A tryptophan at the end of a helix, with arginines and lysines nearby, marks this site on Orf147a, a protein from Solanum. Facing it is a 76-residue helical minibinder. Every structure and binding outcome here comes from computation, not measurement.

Target sequence: MRGDREKVEWRKLIWSNYGAPKWLFILYLALNRRLSTKDRMAKWGVTSNLTCPLCQVEDEDIDHLFFACMFTAGIWKKLLAWQGIQRTGGKWHEEVQWVTTHMKSNTSKANVYRMVMAGTIYHVWIERNNRIFQFKQRNEEFMIRHIIRDVHGRGTHYGKIGNRLQELNVYP

Starting binder: NELFDDAFEFMEDEAREFFSFLRERYGDRADRLLDRFLRKLRSLRSRSSFSDFEEAGRFYIAYLDMLMEAFEELFR

In silico complex, binder last:
Amino acid sequence: MRGDREKVEWRKLIWSNYGAPKWLFILYLALNRRLSTKDRMAKWGVTSNLTCPLCQVEDEDIDHLFFACMFTAGIWKKLLAWQGIQRTGGKWHEEVQWVTTHMKSNTSKANVYRMVMAGTIYHVWIERNNRIFQFKQRNEEFMIRHIIRDVHGRGTHYGKIGNRLQELNVYP
Amino acid sequence: NELFDDAFEFMEDEAREFFSFLRERYGDRADRLLDRFLRKLRSLRSRSSFSDFEEAGRFYIAYLDMLMEAFEELFR
Repeated sequence: MRGDREKVEWRKLIWSNYGAPKWLFILYLALNRRLSTKDRMAKWGVTSNLTCPLCQVEDEDIDHLFFACMFTAGIWKKLLAWQGIQRTGGKWHEEVQWVTTHMKSNTSKANVYRMVMAGTIYHVWIERNNRIFQFKQRNEEFMIRHIIRDVHGRGTHYGKIGNRLQELNVYP
Repeated sequence: NELFDDAFEFMEDEAREFFSFLRERYGDRADRLLDRFLRKLRSLRSRSSFSDFEEAGRFYIAYLDMLMEAFEELFR
């Protein structure tokens, strides 16, 4: 059972977010632990193979995907650094607590953070599905550049975050 | 087919929870979208079955695409 404050805070991550609707939908599933990660599918009896398709080393659950997995941790660390934030991603609960503590405001920085988080979660989930059900896979660098491009493409339509996004134009 | 029925019940419950969340902001529009979505989902169910991981996964992806499309309508 989660506290009432945490439930109220996560709703703002959805409704105070410039991310694309598809990004917000996947974020909603992640926030409510309803993503069909392999640990949950195993409880349905659908699979006995729990191996994460992104790293192929550890078992997949939501804490692994966001962002304990070596593949996704690498992506998230670089996207955090791109925003001027020096931290390593943790397990899902820690990431949710961090964003609701430090990036809940309506500042440009906080809005871009929440948007990038939603975009990252969406693209990680899509890549995970592509590897399981399609022949395509993309490396870490492709993913980072794709996420940044999507954030800029969407963000240019919102004046409140446009200036902040222009400040973030430098990615090595 | 017990696996398929259990998965479908889960997906219907998941959708109802999501639309209940959407109702907080969109009121009756969320209710109408849920009704339309459930009709589409039940139509998909009547044309489908699965017994292994790959078939179940593809069905779930189709379900998520349908749900995402329903959600996207609220932004048009």

Each trial is compared with the template, the best design so far.

## Trial 1: Leu22

Q: Binder Leu22, in helix 1, rests against target Trp15. Does changing leucine 22 to phenylalanine make the association less stable?

A: Yes, predicted stability falls sharply. Phe22 reaches target Ile14 as well as Trp15, but binder Phe71 loses Trp15. The larger ring may crowd its neighbors.

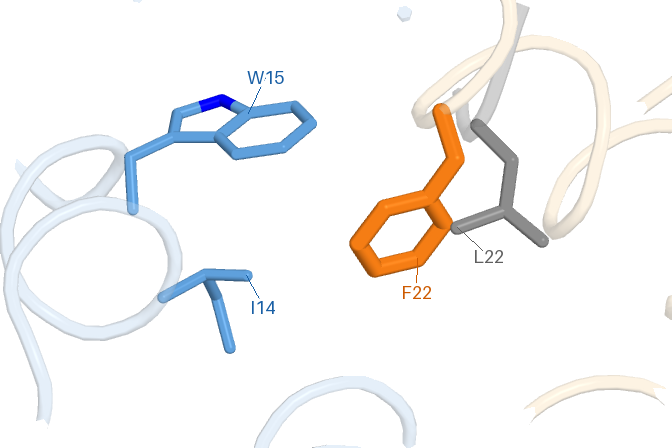
Leucine 22 to phenylalanine beside Ile14 and Trp15, with the old side chain gray, the new one orange and target residues blue. Dashes in these pictures mark polar contacts in a single prediction; the text counts only contacts that most of the models share.

## Trial 2: Phe10

Q: Binder Phe10, in helix 1, lies against target Trp44. Does phenylalanine 10 to glutamate leave affinity intact?

A: Predicted affinity actually rises greatly, and this becomes the template. Glu10 forms a salt bridge with target Arg40 and a hydrogen bond with Trp44, while binder Leu3, Ala7 and Met11 settle against that tryptophan. An acid probably suits this positively charged patch better than a nonpolar ring.

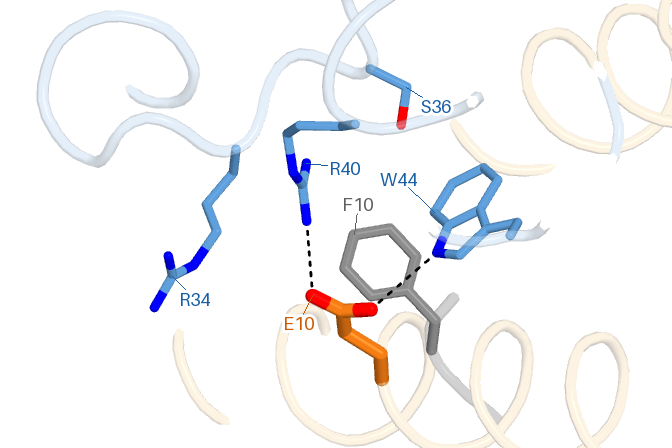
Phenylalanine 10 to glutamate, with target Arg34, Ser36, Arg40 and Trp44.

## Trial 3: Gly57

Q: Binder Gly57, in helix 3, grazes target Met41 and Phe133. After glycine 57 to aspartate, how well does the binder bind?

A: Less well, the prediction says. Asp57 adds no firm contact, and binder Phe50 loses target Trp44 and Val46. A charge probably fits poorly beside these nonpolar side chains.

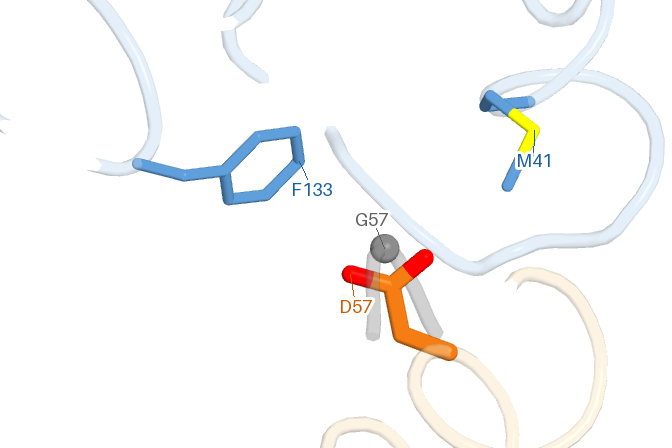
Glycine 57 to aspartate, near target Met41 and Phe133.

## Trial 4: Ser51 and Asp52

Q: In the binder loop before helix 3, Ser51 has no steady target contact and Asp52 brushes target Val46. Do serine 51 to asparagine and aspartate 52 to asparagine reduce affinity?

A: No, computed affinity increases, and both enter the template. Their contacts are unchanged, though binder Leu64 gains target Trp125 and binder Leu3 loses Trp44. The contacts offer no clear explanation.

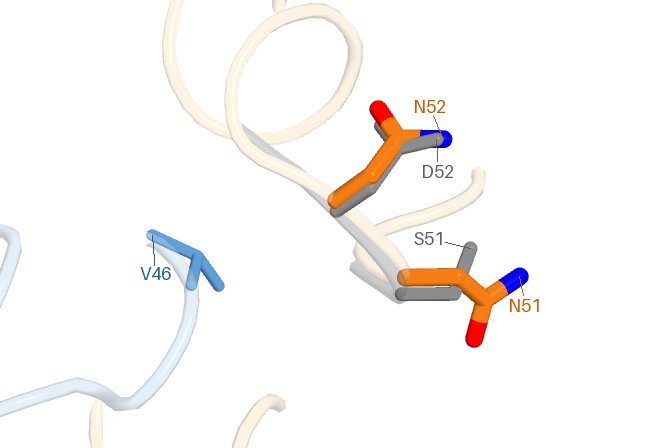
Serine 51 and aspartate 52, each changed to asparagine, with target Val46.

## Trial 5: Asp6

Q: Binder Asp6, in helix 1, has no lasting target contact. Does aspartate 6 to lysine make the association less stable?

A: No, modelled stability is about the same, and the template stays. Lys6 also finds no partner, which may be why reversing the charge matters little.

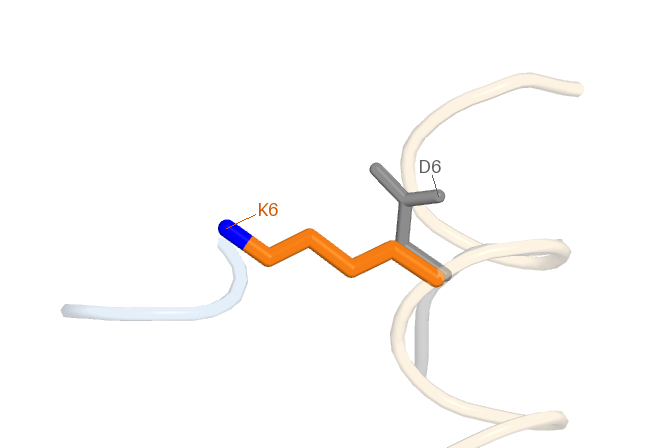
Aspartate 6 to lysine, with no target residue close enough to draw.

## Trial 6: Glu17, Phe21 and Phe71

Q: Binder Glu17 pairs with target Arg34, Phe21 nestles among target Trp10, Arg11, Ile14, Trp15 and Tyr28, and Phe71 meets target Trp15, Pro21, Leu24 and Phe25. Do glutamate 17 to aspartate, phenylalanine 21 to arginine and phenylalanine 71 to isoleucine leave affinity intact?

A: No, predicted affinity drops steeply. Asp17 turns to Tyr28, Arg21 keeps Trp15 but brings a like charge near Arg11, and Ile71 retains only Pro21 and Phe25. Lost aromatic packing and repulsion are plausible causes, though the three substitutions cannot be separated.

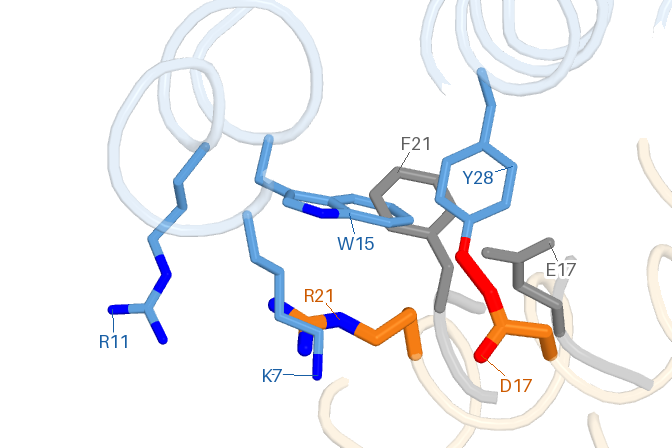
Phenylalanine 21 to arginine and glutamate 17 to aspartate, with the old binder overlaid on the new pose near target Arg11, Trp15 and Tyr28.

## Trial 7: Glu14 and Leu22

Q: Binder Glu14 forms salt bridges with target Arg34 and Arg40, and binder Leu22 touches target Trp15. After glutamate 14 to valine and leucine 22 to tyrosine, how well does the binder bind?

A: Probably less well, by the computation. Val14 touches Arg34 but cannot form salt bridges. Tyr22 keeps Trp15, while binder Tyr26 loses it. A ring at 22 may again crowd the patch, although either substitution could be responsible.

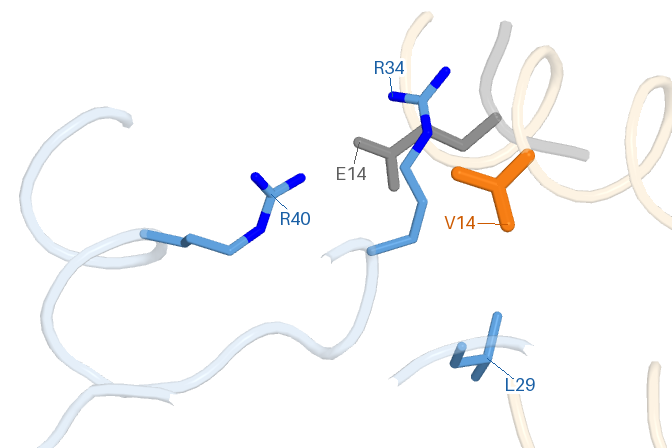
Glutamate 14 to valine, with target Leu29, Arg34 and Arg40.

## Trial 8: Leu3

Q: Binder Leu3, at the start of helix 1, leans on target Gly45. Does leucine 3 to proline reduce affinity?

A: No, predicted affinity seems steady, and the template is kept. Pro3 only skims target Trp44. The Gly45 contact is probably minor, and helices often tolerate proline in their first turn.

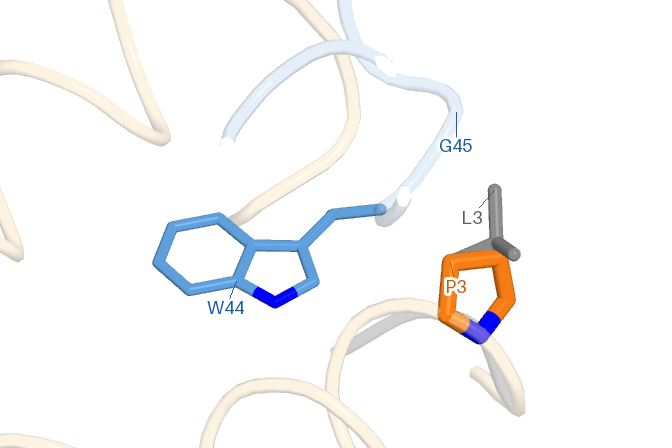
Leucine 3 to proline, near target Trp44 and Gly45.

## Trial 9: Phe18 and Phe75

Q: Binder Phe18 sits against target Phe25 and Tyr28, and binder Phe75 against target Pro21. Do phenylalanine 18 to glutamate and phenylalanine 75 to methionine make the association less stable?

A: Yes, it is predicted to be far less stable. Glu18 touches target Tyr28 and Leu29 but loses Phe25, while Met75 keeps Pro21 and adds target Leu24. A charge in the nonpolar patch is the likelier cost, though neither substitution is tested alone.

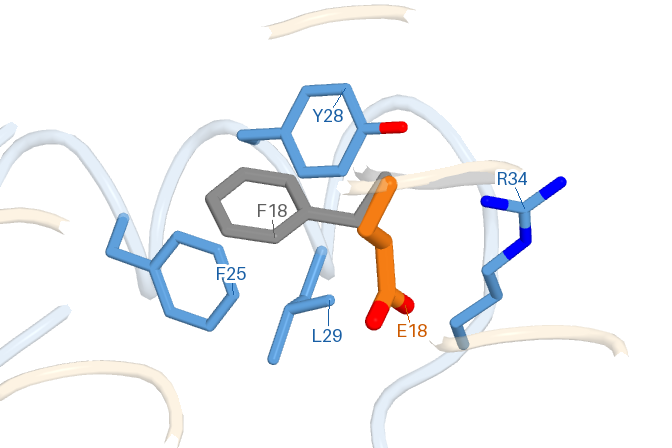
Phenylalanine 18 to glutamate, with target Phe25, Tyr28, Leu29 and Arg34.

## Trial 10: Phe59

Q: Binder Phe59, in helix 3, makes no steady contact with the target. Does phenylalanine 59 to alanine leave affinity intact?

A: No, computed affinity drops. Ala59 makes no contact either, yet binder Met11, Phe50 and Leu64 lose target Trp44, Val46 and Trp125, respectively. The ring may brace the binder's own fold.

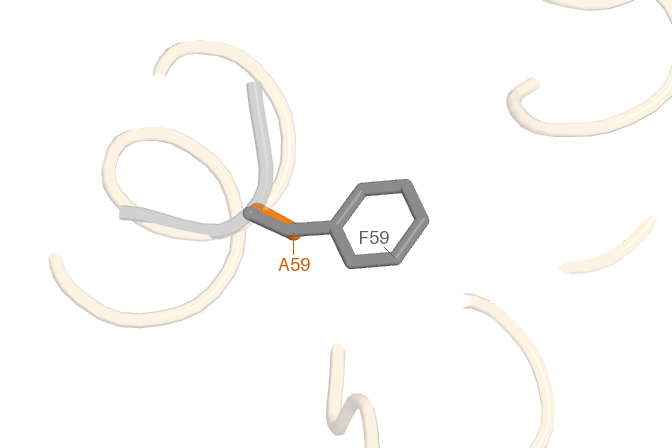
Phenylalanine 59 to alanine, with no target residue near enough to show.

## Trial 11: Glu17, Leu22 and Arg58

Q: Binder Glu17 pairs with target Arg34, Leu22 touches target Trp15, and Arg58 lies against target Phe133 and hydrogen-bonds to its backbone. After glutamate 17 to arginine, leucine 22 to valine and arginine 58 to lysine, how well does the binder bind?

A: It is expected to bind less well. Arg17 places a positive charge beside Arg34, while Val22 and Lys58 hardly reach their partners. Repulsion and looser packing may both contribute.

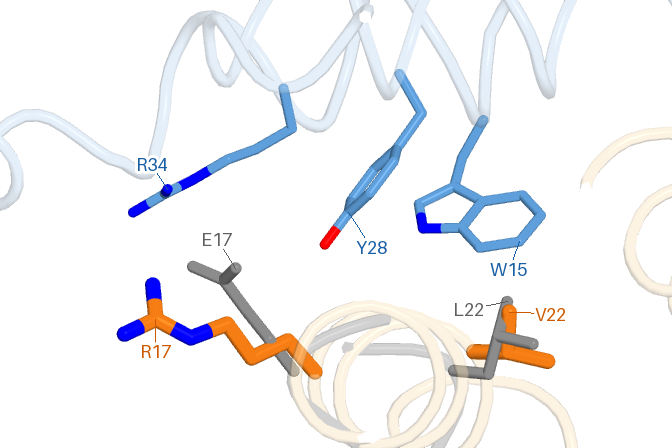
Glutamate 17 to arginine and leucine 22 to valine, with target Trp15, Tyr28 and Arg34.

## Trial 12: Asp6, Glu14 and Leu41

Q: Binder Glu14 bridges target Arg34 and Arg40, while binder Asp6 and Leu41, the latter in helix 2, have no steady partners. Do aspartate 6 to lysine, glutamate 14 to aspartate and leucine 41 to phenylalanine reduce affinity?

A: No, predicted affinity increases, and all three join the template. Asp14 keeps both salt bridges, Lys6 grazes target Lys43, and Phe41 stays off the interface. Binder Tyr60 gains target Trp125. Since Lys6 alone changes little, the shorter acid or altered internal packing may be what helps.

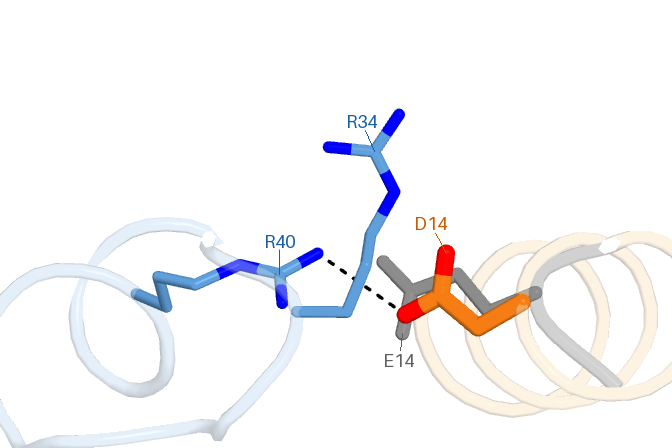
Glutamate 14 to aspartate, with target Arg34 and Arg40.

## Trial 13: Glu17 and Asn52

Q: Binder Glu17 pairs with target Arg34, and binder Asn52 brushes target Val46. Do glutamate 17 to tyrosine and asparagine 52 to serine make the association less stable?

A: No, computed stability is about the same, so the template stands. Tyr17 lies against target Tyr28, Asn32 and Arg34, perhaps making up for the lost salt bridge. Ser52 still only brushes Val46.

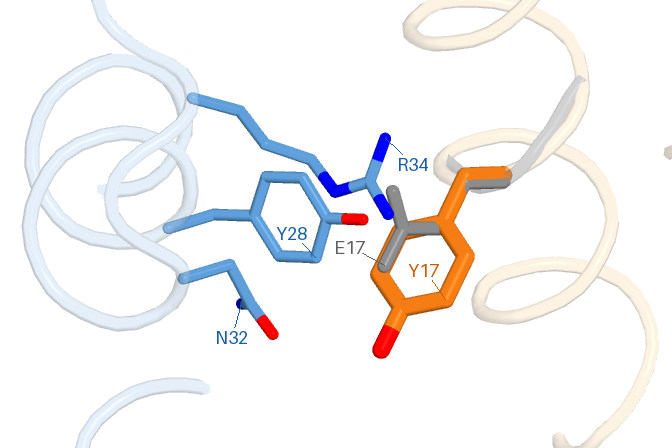
Glutamate 17 to tyrosine, with target Tyr28, Asn32 and Arg34.

## Trial 14: Glu17, Phe18 and Phe53

Q: Binder Glu17 pairs with target Arg34, Phe18 meets target Phe25 and Tyr28, and Phe53 sits among target Lys38, Met41, Thr47, Ile132 and Phe133. Do glutamate 17 to glutamine, phenylalanine 18 to histidine and phenylalanine 53 to tyrosine leave affinity intact?

A: No, modelled affinity falls a long way. Gln17 loses the salt bridge, His18 hydrogen-bonds to Tyr28 but leaves Phe25, and Tyr53 keeps the old contacts. As in trial 9, a polar residue at 18 is suspect, though the added hydroxyl at 53 could also cost something.

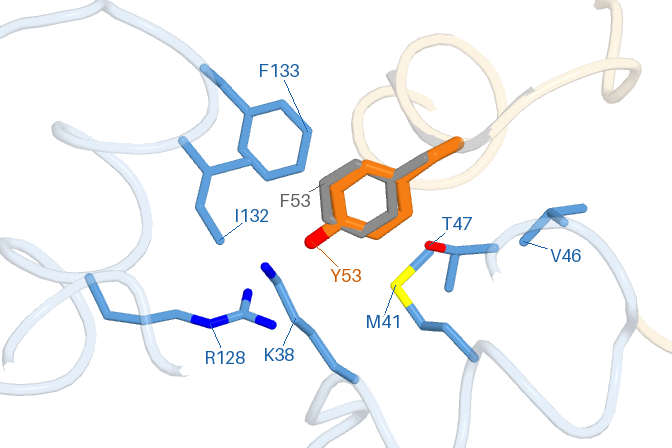
Phenylalanine 53 to tyrosine, among target Lys38, Met41, Val46, Thr47, Ile132 and Phe133.

## Trial 15: Met11 and Ile61

Q: Binder Met11 touches target Trp44, and binder Ile61 touches target Asn129 and Phe133. After methionine 11 to tryptophan and isoleucine 61 to methionine, how well does the binder bind?

A: Much less well, according to the prediction. Trp11 hydrogen-bonds to target Ser36 but leaves Trp44, and Met61 loses Phe133. Binder Glu10 also loses its hydrogen bond to Trp44, and binder Phe50 its packing there. The bulky ring may disrupt this cluster, though Met61 could share the blame.

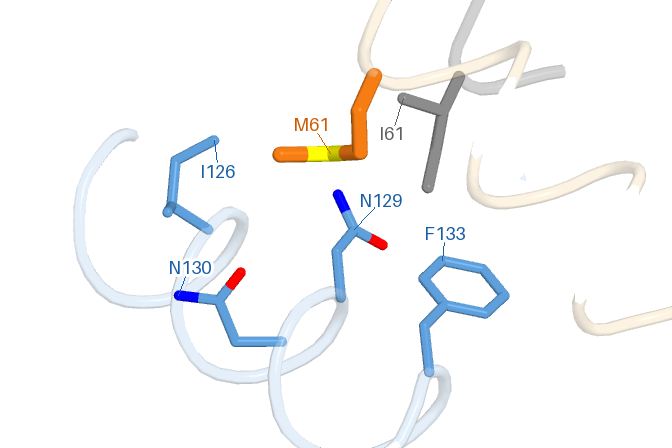
Isoleucine 61 to methionine, with target Ile126, Asn129, Asn130 and Phe133.

## Trial 16: Asp14, Arg58 and Leu67

Q: Binder Asp14 bridges target Arg34 and Arg40, Arg58 holds target Phe133, and Leu67 touches target Phe25. Do aspartate 14 to histidine, arginine 58 to aspartate and leucine 67 to glutamine reduce affinity?

A: No, predicted affinity seems steady, and the template remains. His14 touches Arg34 without salt bridges, Asp58 loses contact, and Gln67 still meets Phe25. The lost interactions may be dispensable, or the substitutions may offset one another.

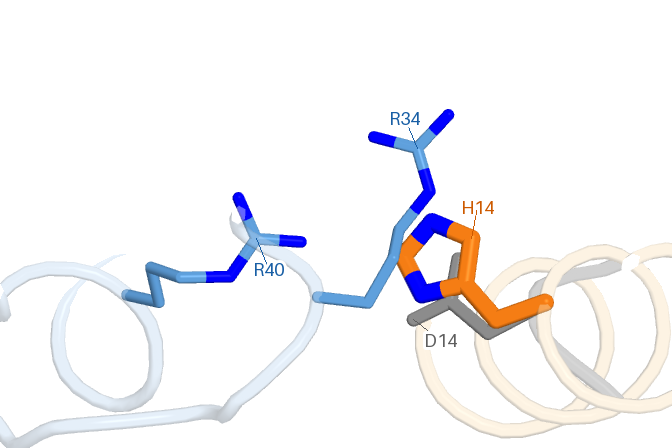
Aspartate 14 to histidine, with target Arg34 and Arg40.

## What the target wants

The best design comes from trial 12 and is predicted to bind far better than the start. It carries Lys6, Glu10, Asp14, Phe41, Asn51 and Asn52.

Final binder: NELFDKAFEEMEDDAREFFSFLRERYGDRADRLLDRFLRKFRSLRSRSSFNNFEEAGRFYIAYLDMLMEAFEELFR

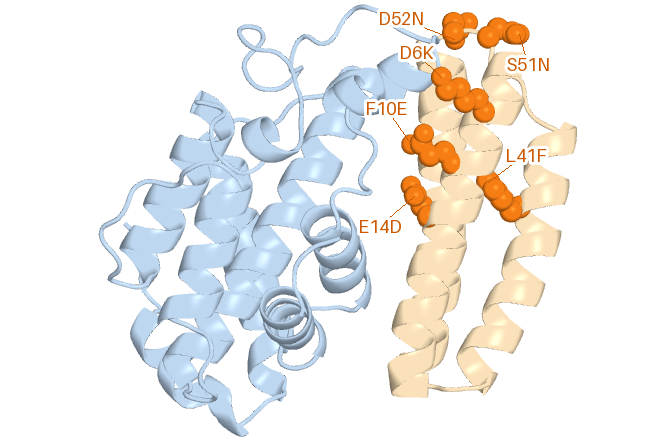
The final complex, with the target pale blue, the binder pale orange and side chains that differ from the start as orange spheres.

The predictions most clearly favor glutamate at binder position 10, facing target Arg40 and Trp44, with Met11 alongside. They also favor keeping binder Phe18, Phe21, Leu22 and Phe71 against the nonpolar surface around target Trp15, Phe25 and Tyr28, and binder Phe53 and Ile61 against target Phe133. Apart from Leu22, support for these packing residues comes from combined substitutions. Acids at binder positions 14 and 17 suit the target's arginines but appear replaceable, and positions 3 and 6 tolerate the changes tried.

The predictions disfavor a ring at binder position 22, aspartate at 57 and removal of the Phe59 ring. Less certainly, they argue against polar residues at 18, tryptophan at 11, and arginine at 17 or 21, where it faces the target's own positive charges.